# Designing a minibinder against signal peptidase I

The target, signal peptidase I from Oceanibaculum pacificum: MRVLGTSLEPRIHNGATVDALIGEDCAFRTTKGNILLFVSGAQSIPLAKVVAAEPGDRWSVGADGGIIVNDEPLRNSAGAPYRLTADRSALLRLYQTEYAGVIPEGTYLLMGERPDGSLDSSQLGLVHRKDVIGKIERVHE

The starting binder, 63 residues long: PPFTRAELEQMLRGVENARREADRFPDDPAMREQIKRRSDELYERIQAYFDALDASEDGGGQQ

In silico complex, binder last:
């Protein structure tokens, strides 16, 4: 399968071919750093994003657009901390407040690699496992 | 109420920015539809908080 877009650069280049496990979330192990495929409609092309926080994790979004997960600054694959725009921070604070600063069962904080935000949870919200259709296992250059 | 009107307005700006992201995919109707669907879900969620604020102020339901 091919990845389209730049939100996972440099981890996965636009147009890269990947091997993916397709199936419900419970059909495979998921840990932070895995790349999940998710949709919001039956015929939508899936989005691919990195698991930044998983069920049970404590999290918060600060005034500077930084994200804290289990008391540690969240960093992208290059080690850079996130610095979300104010609008994206506000959207995530909706979920933070609704769930008392804990990622609920069956949901994920999914993030792209850009520090100021991508087309990820900072624009689209937390992602429920019912919308997860697969996991990327291998990237082919 | 858990959010102020100013906070809800900031959230709505985030939804509008997300909707405009669809414009970056002119040749990908499935991506545009996915962005629209998730943005609409967020919009409805935020709007429910506005409705609750309006009801608590007695000004929102007098028409």
């Amino acid at each position: 399968m091919r990845v389209l877009g730049t939100s996972l650069e440099p981890r996965i280049h636009n147009g890269a071919t990947v091997d993916a496990l397709i199936g419900e979330d419970c059909a495979f192990r998921t840990t932070k750093g895995n790349i999940l495929l998710f949709v919001s409609g039956a015929q939508s092309i899936p989005l691919a994003k990195v698991v930044a926080a998983e069920p049970g994790d404590r999290w918060s979004v600060g005034a500077d657009g930084g994200i804290i997960v289990n008391d540690e600054p969240l960093r992208n694959s290059a080690g850079a901390p996130y610095r979300l725009t104010a609008d994206r921070s506000a959207l995530l604070r909706l979920y933070q407040t609704e769930y008392a600063g804990v990622i609920p069962e069956g949901t994920y904080l999914l993030m792209g690699e850009r520090p100021d935000g991508s087309l990820d949870s900072s624009q689209l919200g937390l992602v429920h496992r019912k919308d997860v259709i697969g996991k990327i296992e291998r990237v082919h250059e | 109420p858990p959010f102020t009107r100013a906070e809800l307005e900031q959230m709505l700006r985030g939804v509008e920015n997300a909707r405009r992201e669809a414009d970056r995919f002119p040749d990908d109707p499935a991506m545009r539809e996915q962005i629209k669907r998730r943005s609409d879900e967020l919009y409805e969620r935020i709007q429910a908080y506005f409705d609750a604020l309006d009801a608590s102020e007695d000004g929102g339901g007098q028409q």

In the starting model, two binder helices lie against the target. Helix 1 meets the target's helical stretch around D87, A90 and L94. Helix 2 runs from the target's S40, S44 and L47, past L124, to Y95 and E98.

All structures here are modelled, and every effect on binding is a computed judgment of the interface, with nothing measured. Each mutant is made from, and compared with, the working design, meaning the best one so far. Changes always refer to binder residues.

## 1. N17A/E21Y

What follows from placing alanine and tyrosine a turn apart in helix 1?

Prediction: Computed binding goes down. N17 hydrogen-bonds to the target's D87, which alanine cannot do. Tyrosine reaches the target's L119, whereas E21 only grazes target R88 and Q123. The added packing may be too little to repay the lost bond.

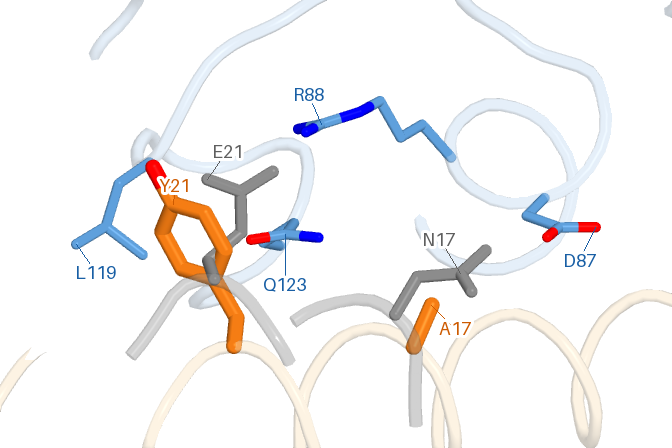
N17A/E21Y beside target D87, R88, L119 and Q123, with old side chains gray, new ones orange and target residues blue. These views use one predicted model apiece and draw its polar contacts as dashes; the discussion ignores those that don't recur across predictions.

## 2. M11A/M31Q

How does the binder fare with a methionine replaced in each helix?

Prediction: It ranks worse. A11 still meets the target's A90 and L94, as M11 does. M31 rests against the target's L47, but Q31 hardly reaches it. A polar amide is plausibly a poorer partner for leucine, though either change could contribute.

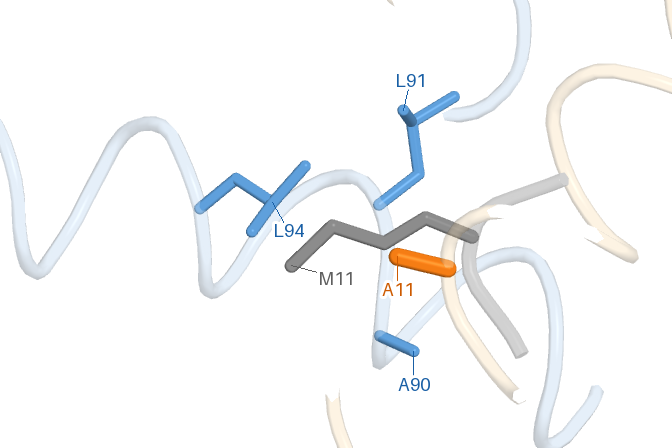
M11A with target A90, L91 and L94.

## 3. D28A/I46M

What if the connecting loop loses a charge and helix 2 gains a methionine?

Prediction: Predicted affinity is much lower, and no reliable binding pose emerges. D28 only brushes the target's I45, and I46 the target's L91 and L94. Such light contacts do not explain the drop; these residues may help the binder hold its shape.

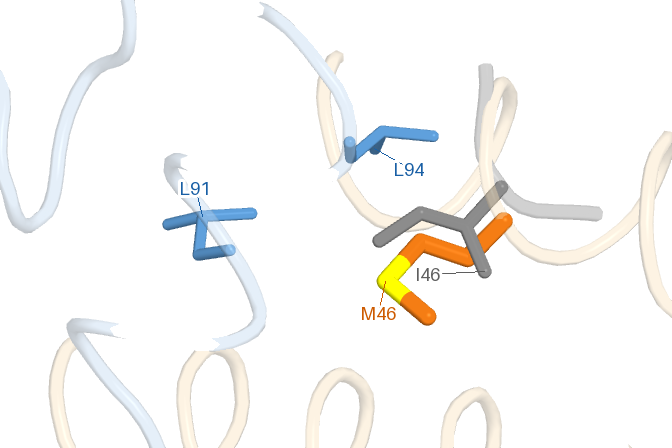
I46M with target L91 and L94.

## 4. G14Y/A18Q

What do larger side chains in the middle of helix 1 do?

Prediction: The mutant ranks far worse. G14 scarcely meets the target, while Y14 presses on target A86, D87 and A90, and the binder's Q10 loses its hold on those same residues. Q18 only skims the target's Q123, where A18 sits snugly. The helix may need small residues here to lie close.

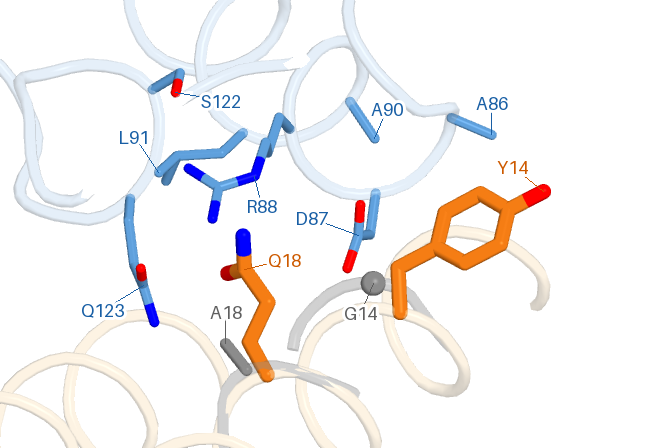
G14Y/A18Q near target D87, A90 and Q123, with the old binder laid onto the new pose.

## 5. N17M/E21V

How does a nonpolar pair perform at these helix 1 positions?

Prediction: Computed binding falls sharply. M17 lies against the target's D87, R88 and Q123 but gives up the hydrogen bond to D87. V21 settles on target Q123, which the binder's A18 no longer packs against. Together with mutant 1, this suggests that added packing is a poor substitute for the polar N17/E21 pair.

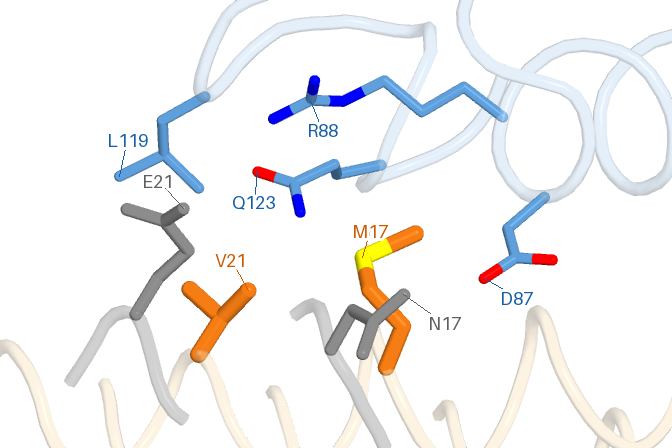
N17M/E21V with target D87, R88, L119 and Q123.

## 6. F3W/Q34L

What comes of a larger ring near the N terminus and a leucine in helix 2?

Prediction: The rank is about the same, and the working design stays. W3 keeps the contacts of F3 with target L94 and T97 and adds R93. L34 gives up the contacts of Q34 with target S44, I45 and L47, but stays on S40 and bonds to it through its own backbone. The changes may be tolerated individually or may offset each other.

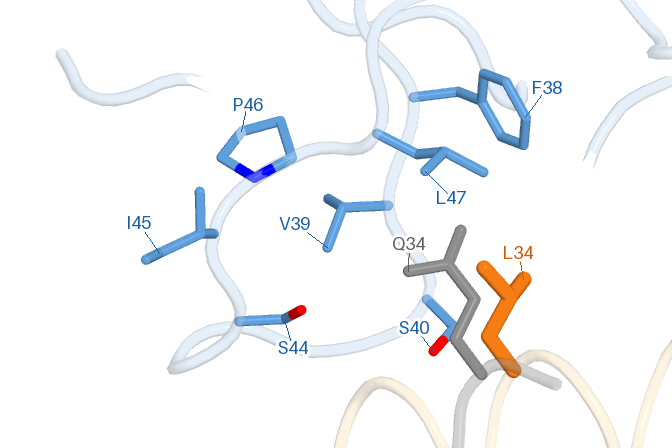
Q34L with target S40, S44, I45 and L47.

## 7. I35T/I46F

What happens when helix 2 trades its isoleucines for threonine and phenylalanine?

Prediction: The mutant ranks much worse, with no dependable pose. I35 lies against the target's L119, and threonine offers less nonpolar surface. I46 only grazes target L91 and L94. Mutant 3 also replaces it and loses the pose, hinting at a structural role, although neither mutant changes it alone.

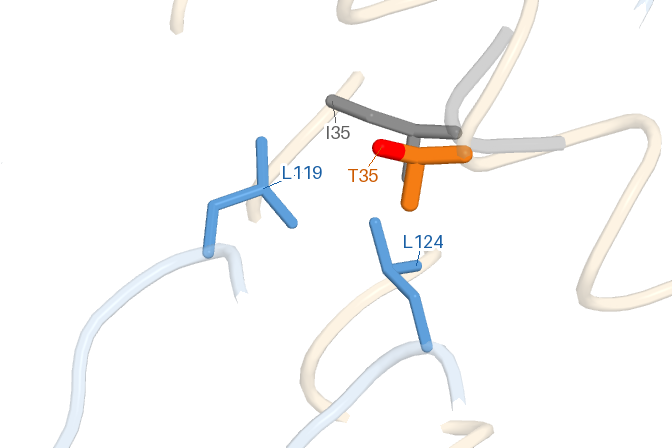
I35T near target L119 and L124, with the mutant laid onto the working design's pose.

## 8. F3E/Q10N

What is the effect of an acid in the N-terminal loop and a shorter amide in helix 1?

Prediction: Predicted affinity is far lower, and the binder's placement becomes uncertain. F3 covers the target's L94 and T97, where a charge is probably ill suited. Q10 hydrogen-bonds to the target's D87, which asparagine may be too short to reach.

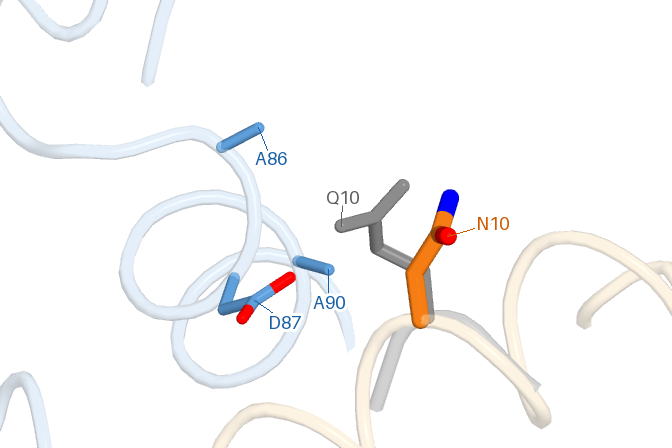
Q10N near target A86, D87 and A90, with the mutant laid onto the working design's pose.

## 9. E21N/M31I

How do an amide in helix 1 and a branched side chain in helix 2 compare?

Prediction: Computed binding goes down steeply, leaving no trustworthy pose. E21 has little contact with the target, while M31 leans on target L47. Isoleucine may lack methionine's flexible reach, and asparagine favors helices less than glutamate, but the contacts do not settle the cause.

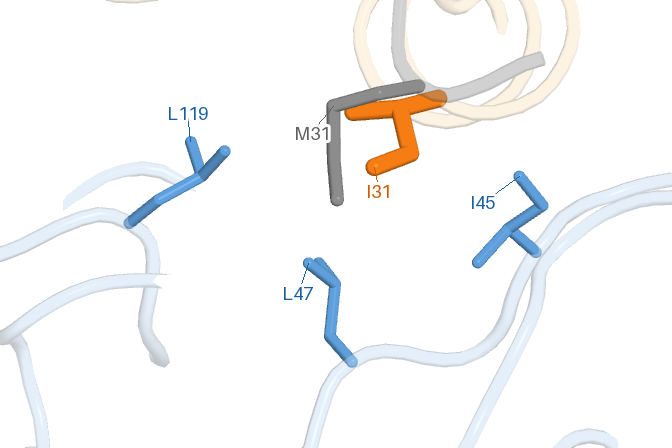
M31I with target I45, L47 and L119.

## 10. M11Y/M31S

What if one methionine grows while the other shrinks?

Prediction: The design ranks far worse, and its pose is unresolved. Tyrosine might crowd the target's A90 and L94, where M11 fits. Serine is probably too short and polar to replace M31 against target L47.

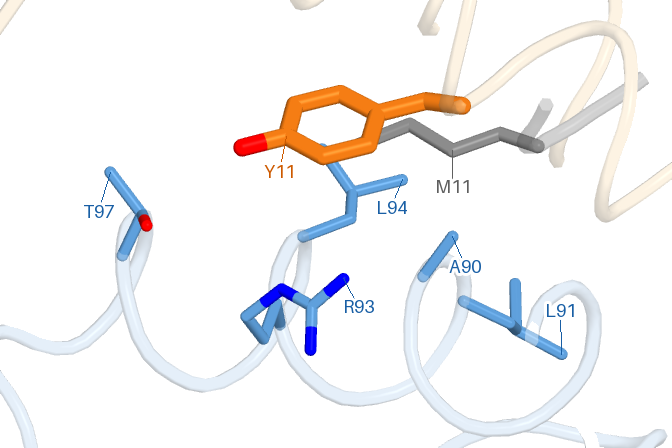
M11Y with target A90, L91, R93, L94 and T97.

## 11. F3Y/V15I

What do an extra hydroxyl in the N-terminal loop and an extra carbon in helix 1 do?

Prediction: Predicted affinity is much lower, without a convincing pose. F3 sits on target L94 and T97, and V15 just brushes target L91. These contacts leave the result unexplained. Size alone at position 3 is an unlikely cause, given the tryptophan in mutant 6.

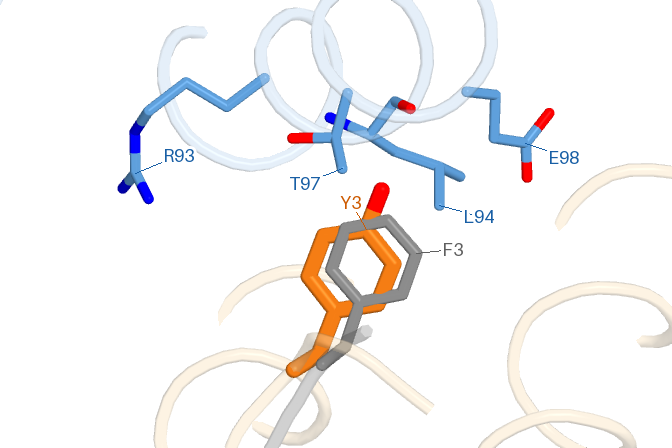
F3Y with target R93, L94, T97 and E98.

## 12. Q34D/L42Q

How does the binder respond to a more polar helix 2?

Prediction: It ranks better and becomes the working design, with both changes carried forward. L42 packs against the target's Y95 and L124. Q42 instead touches target L91 and hydrogen-bonds to Y95 and the backbone of Q123, so this partly nonpolar patch seems to have room for an amide.

D34 hydrogen-bonds to the target's S40. It drops the bond Q34 makes to the backbone of target I45, which the binder's D28 takes over. The gain belongs to the pair.

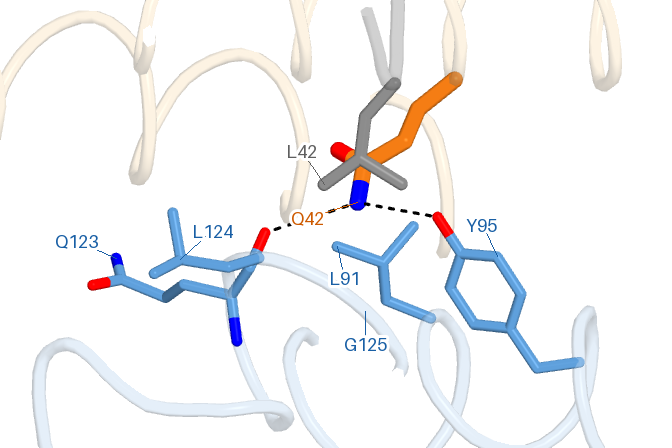
L42Q with target L91, Y95, Q123, L124 and G125.

## 13. D34Y/G61I

What follows from a ring in helix 2 and an isoleucine in the C-terminal tail?

Prediction: Computed binding goes up greatly, and this mutant is the new working design. Y34 leaves the target's S40 and packs against target F38, V39, L124 and D131, a largely nonpolar surface that plausibly suits a broad ring. The binder's M31 also gains target V39, while its R38 loses a salt bridge to target D131.

Position 61 has no lasting target contact before or after. The visible differences therefore center on Y34, but the changes are not tested separately, and both are kept.

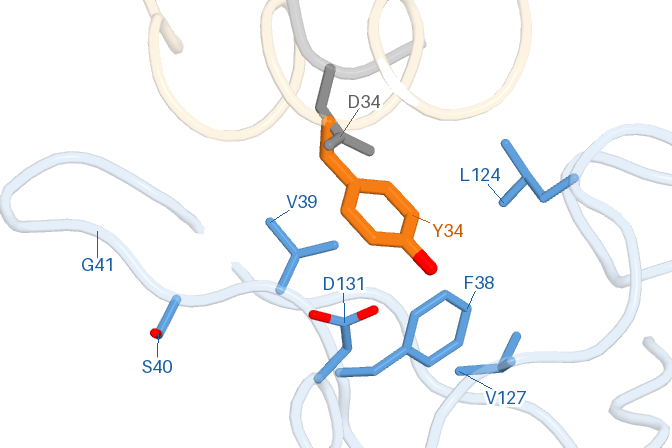
D34Y with target F38, V39, S40, L124 and D131.

## 14. F3W/M11E

What happens when tryptophan at position 3 is paired with an acid in helix 1?

Prediction: The mutant ranks far worse. The pose shifts, and W3 has no stable contact where F3 covers target L94 and T97. M11 packs against target A90, L91 and L94, but E11 keeps only A90. The binder's R13 also loses its salt bridge to target D87. A charge beside the leucines may unseat this end of the binder.

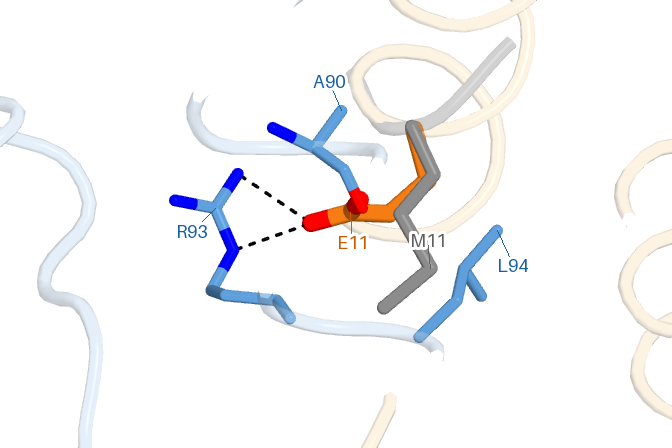
M11E near target A90, R93 and L94, with the old binder laid onto the new pose.

## 15. M11A/R38K

What do alanine in helix 1 and a different positive residue in helix 2 bring?

Prediction: Predicted affinity is essentially unchanged, so neither change is kept. A11 retains target A90 but loses L91 and L94, while the binder's I46 moves onto target L94. Like R38, K38 packs on target L124 and bonds to the backbone of L126, though it lacks the bond to L124. Position 11 seems able to shrink in this setting.

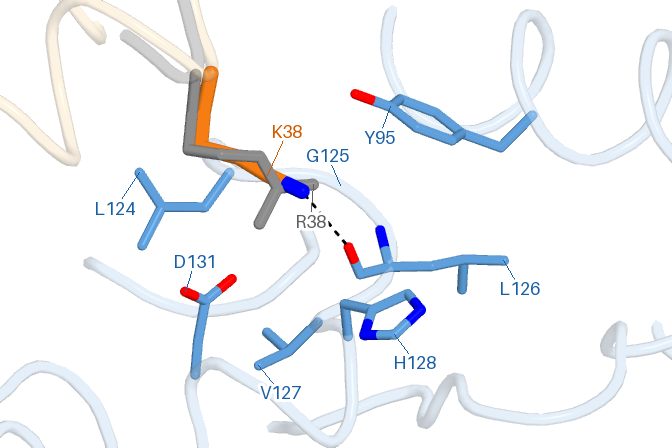
R38K with target L124, G125, L126 and D131.

## 16. Q10R/Q42L

How does the design fare with arginine in helix 1 and leucine back in helix 2?

Prediction: Computed binding goes down. R10 hardly touches the target's D87, despite their opposite charges, and the hydrogen bond from Q10 is gone. L42 packs against target L91, Y95 and L124 but cannot make the bonds of Q42 to Y95 and Q123. Either polar loss could matter.

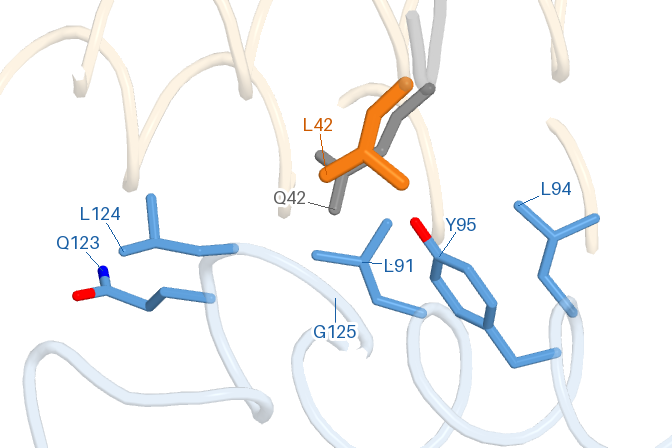
Q42L with target L91, Y95, Q123 and L124.

## 17. F3V/Y34Q

What if valine and glutamine replace rings in the N-terminal loop and helix 2?

Prediction: Predicted affinity is far lower. V3 keeps target T97 but loses L94. Q34 returns to target S44 and the backbone of I45, abandoning the F38, V39, L124 and D131 surface that Y34 covers. The result is consistent with useful aromatic packing, without showing which ring matters more.

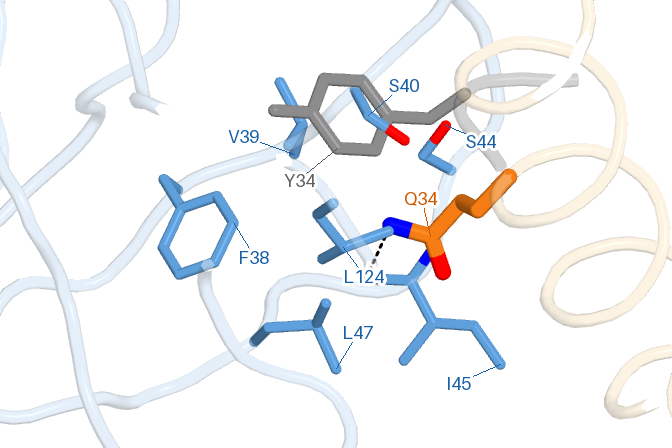
Y34Q with target F38, V39, S44, I45 and L124.

## 18. E7V/Q42N

What comes of valine early in helix 1 and a shorter amide in helix 2?

Prediction: It ranks worse. E7 only skims target A90, and V7 has no steady contact. N42 still bonds to target Y95, but its backbone partner switches from Q123 to L124, and the binder's Y34 stops packing on target L124. Glutamine's length may fit better, or valine may weaken helix 1.

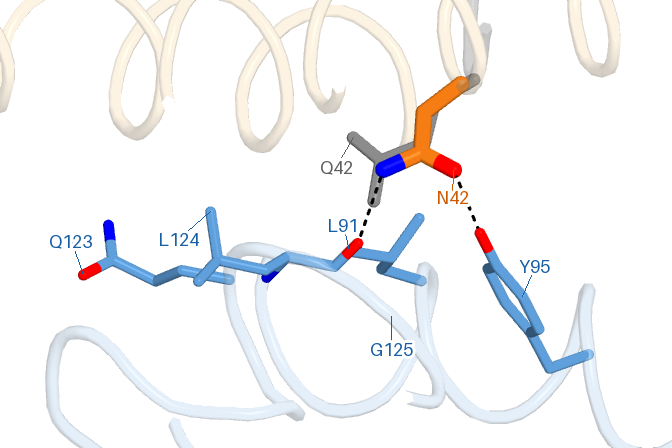
Q42N with target L91, Y95, Q123 and L124.

## 19. Q10L/F25W

How do leucine in helix 1 and a larger ring in the connecting loop perform?

Prediction: Computed binding holds about level, and the working design stays. L10 keeps target A86 but loses A90 and the bond to D87, and the binder's R13 loses its salt bridge there too. W25 adds target L47 to the L119 contact of F25. The extra packing may offset the polar losses.

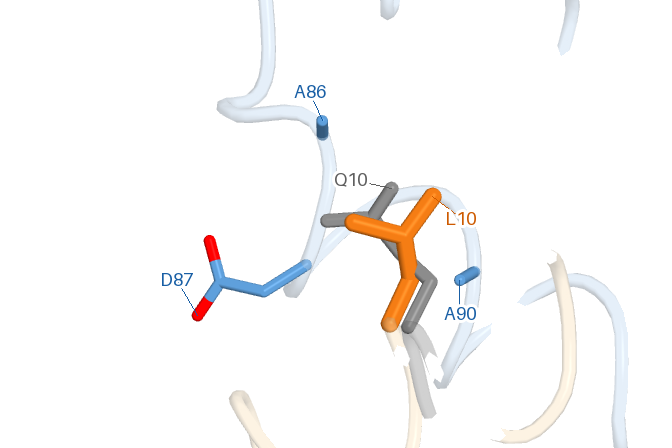
Q10L with target A86, D87 and A90.

## What the predictions favor

Mutant 13 is the best design overall. It differs from the start by Q34Y/L42Q/G61I, ranks far better, and has a confidently modelled interface.

Its sequence: PPFTRAELEQMLRGVENARREADRFPDDPAMREYIKRRSDEQYERIQAYFDALDASEDGGIQQ

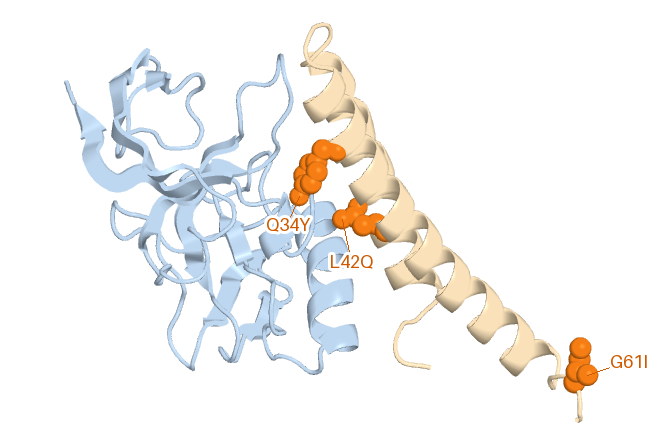
The final complex, with the target pale blue, the binder pale orange and side chains that differ from the start as orange spheres.

Because the changes come in pairs, preferences at single positions are inferences. On helix 2, the predictions favor tyrosine at 34 against the target's F38, V39 and L124, and glutamine at 42 to bond with target Y95 and the Q123 backbone. They also favor flexible, nonpolar M31 beside target L47, and arginine or lysine at 38 facing the target's L126 backbone. The binder's R37 and R45 form salt bridges with target D131 and E98, and its Y49 bonds to E98, but these positions are never varied.

Elsewhere, the models favor keeping F3 and a modest nonpolar residue at 11 against the target's A90 to T97 stretch, and a ring at 25 on target L119. The binder's Q10, R13 and N17 supply polar partners for target D87, though some of those bonds can be lost at no net predicted cost, as in mutant 19.

The predictions argue against acids at binder positions 3 and 11, bulk at 14 and 18, and nonpolar replacements for N17. They also counsel care with lightly contacting residues such as V15, E21 and I46, since every mutant that alters one has lower predicted affinity.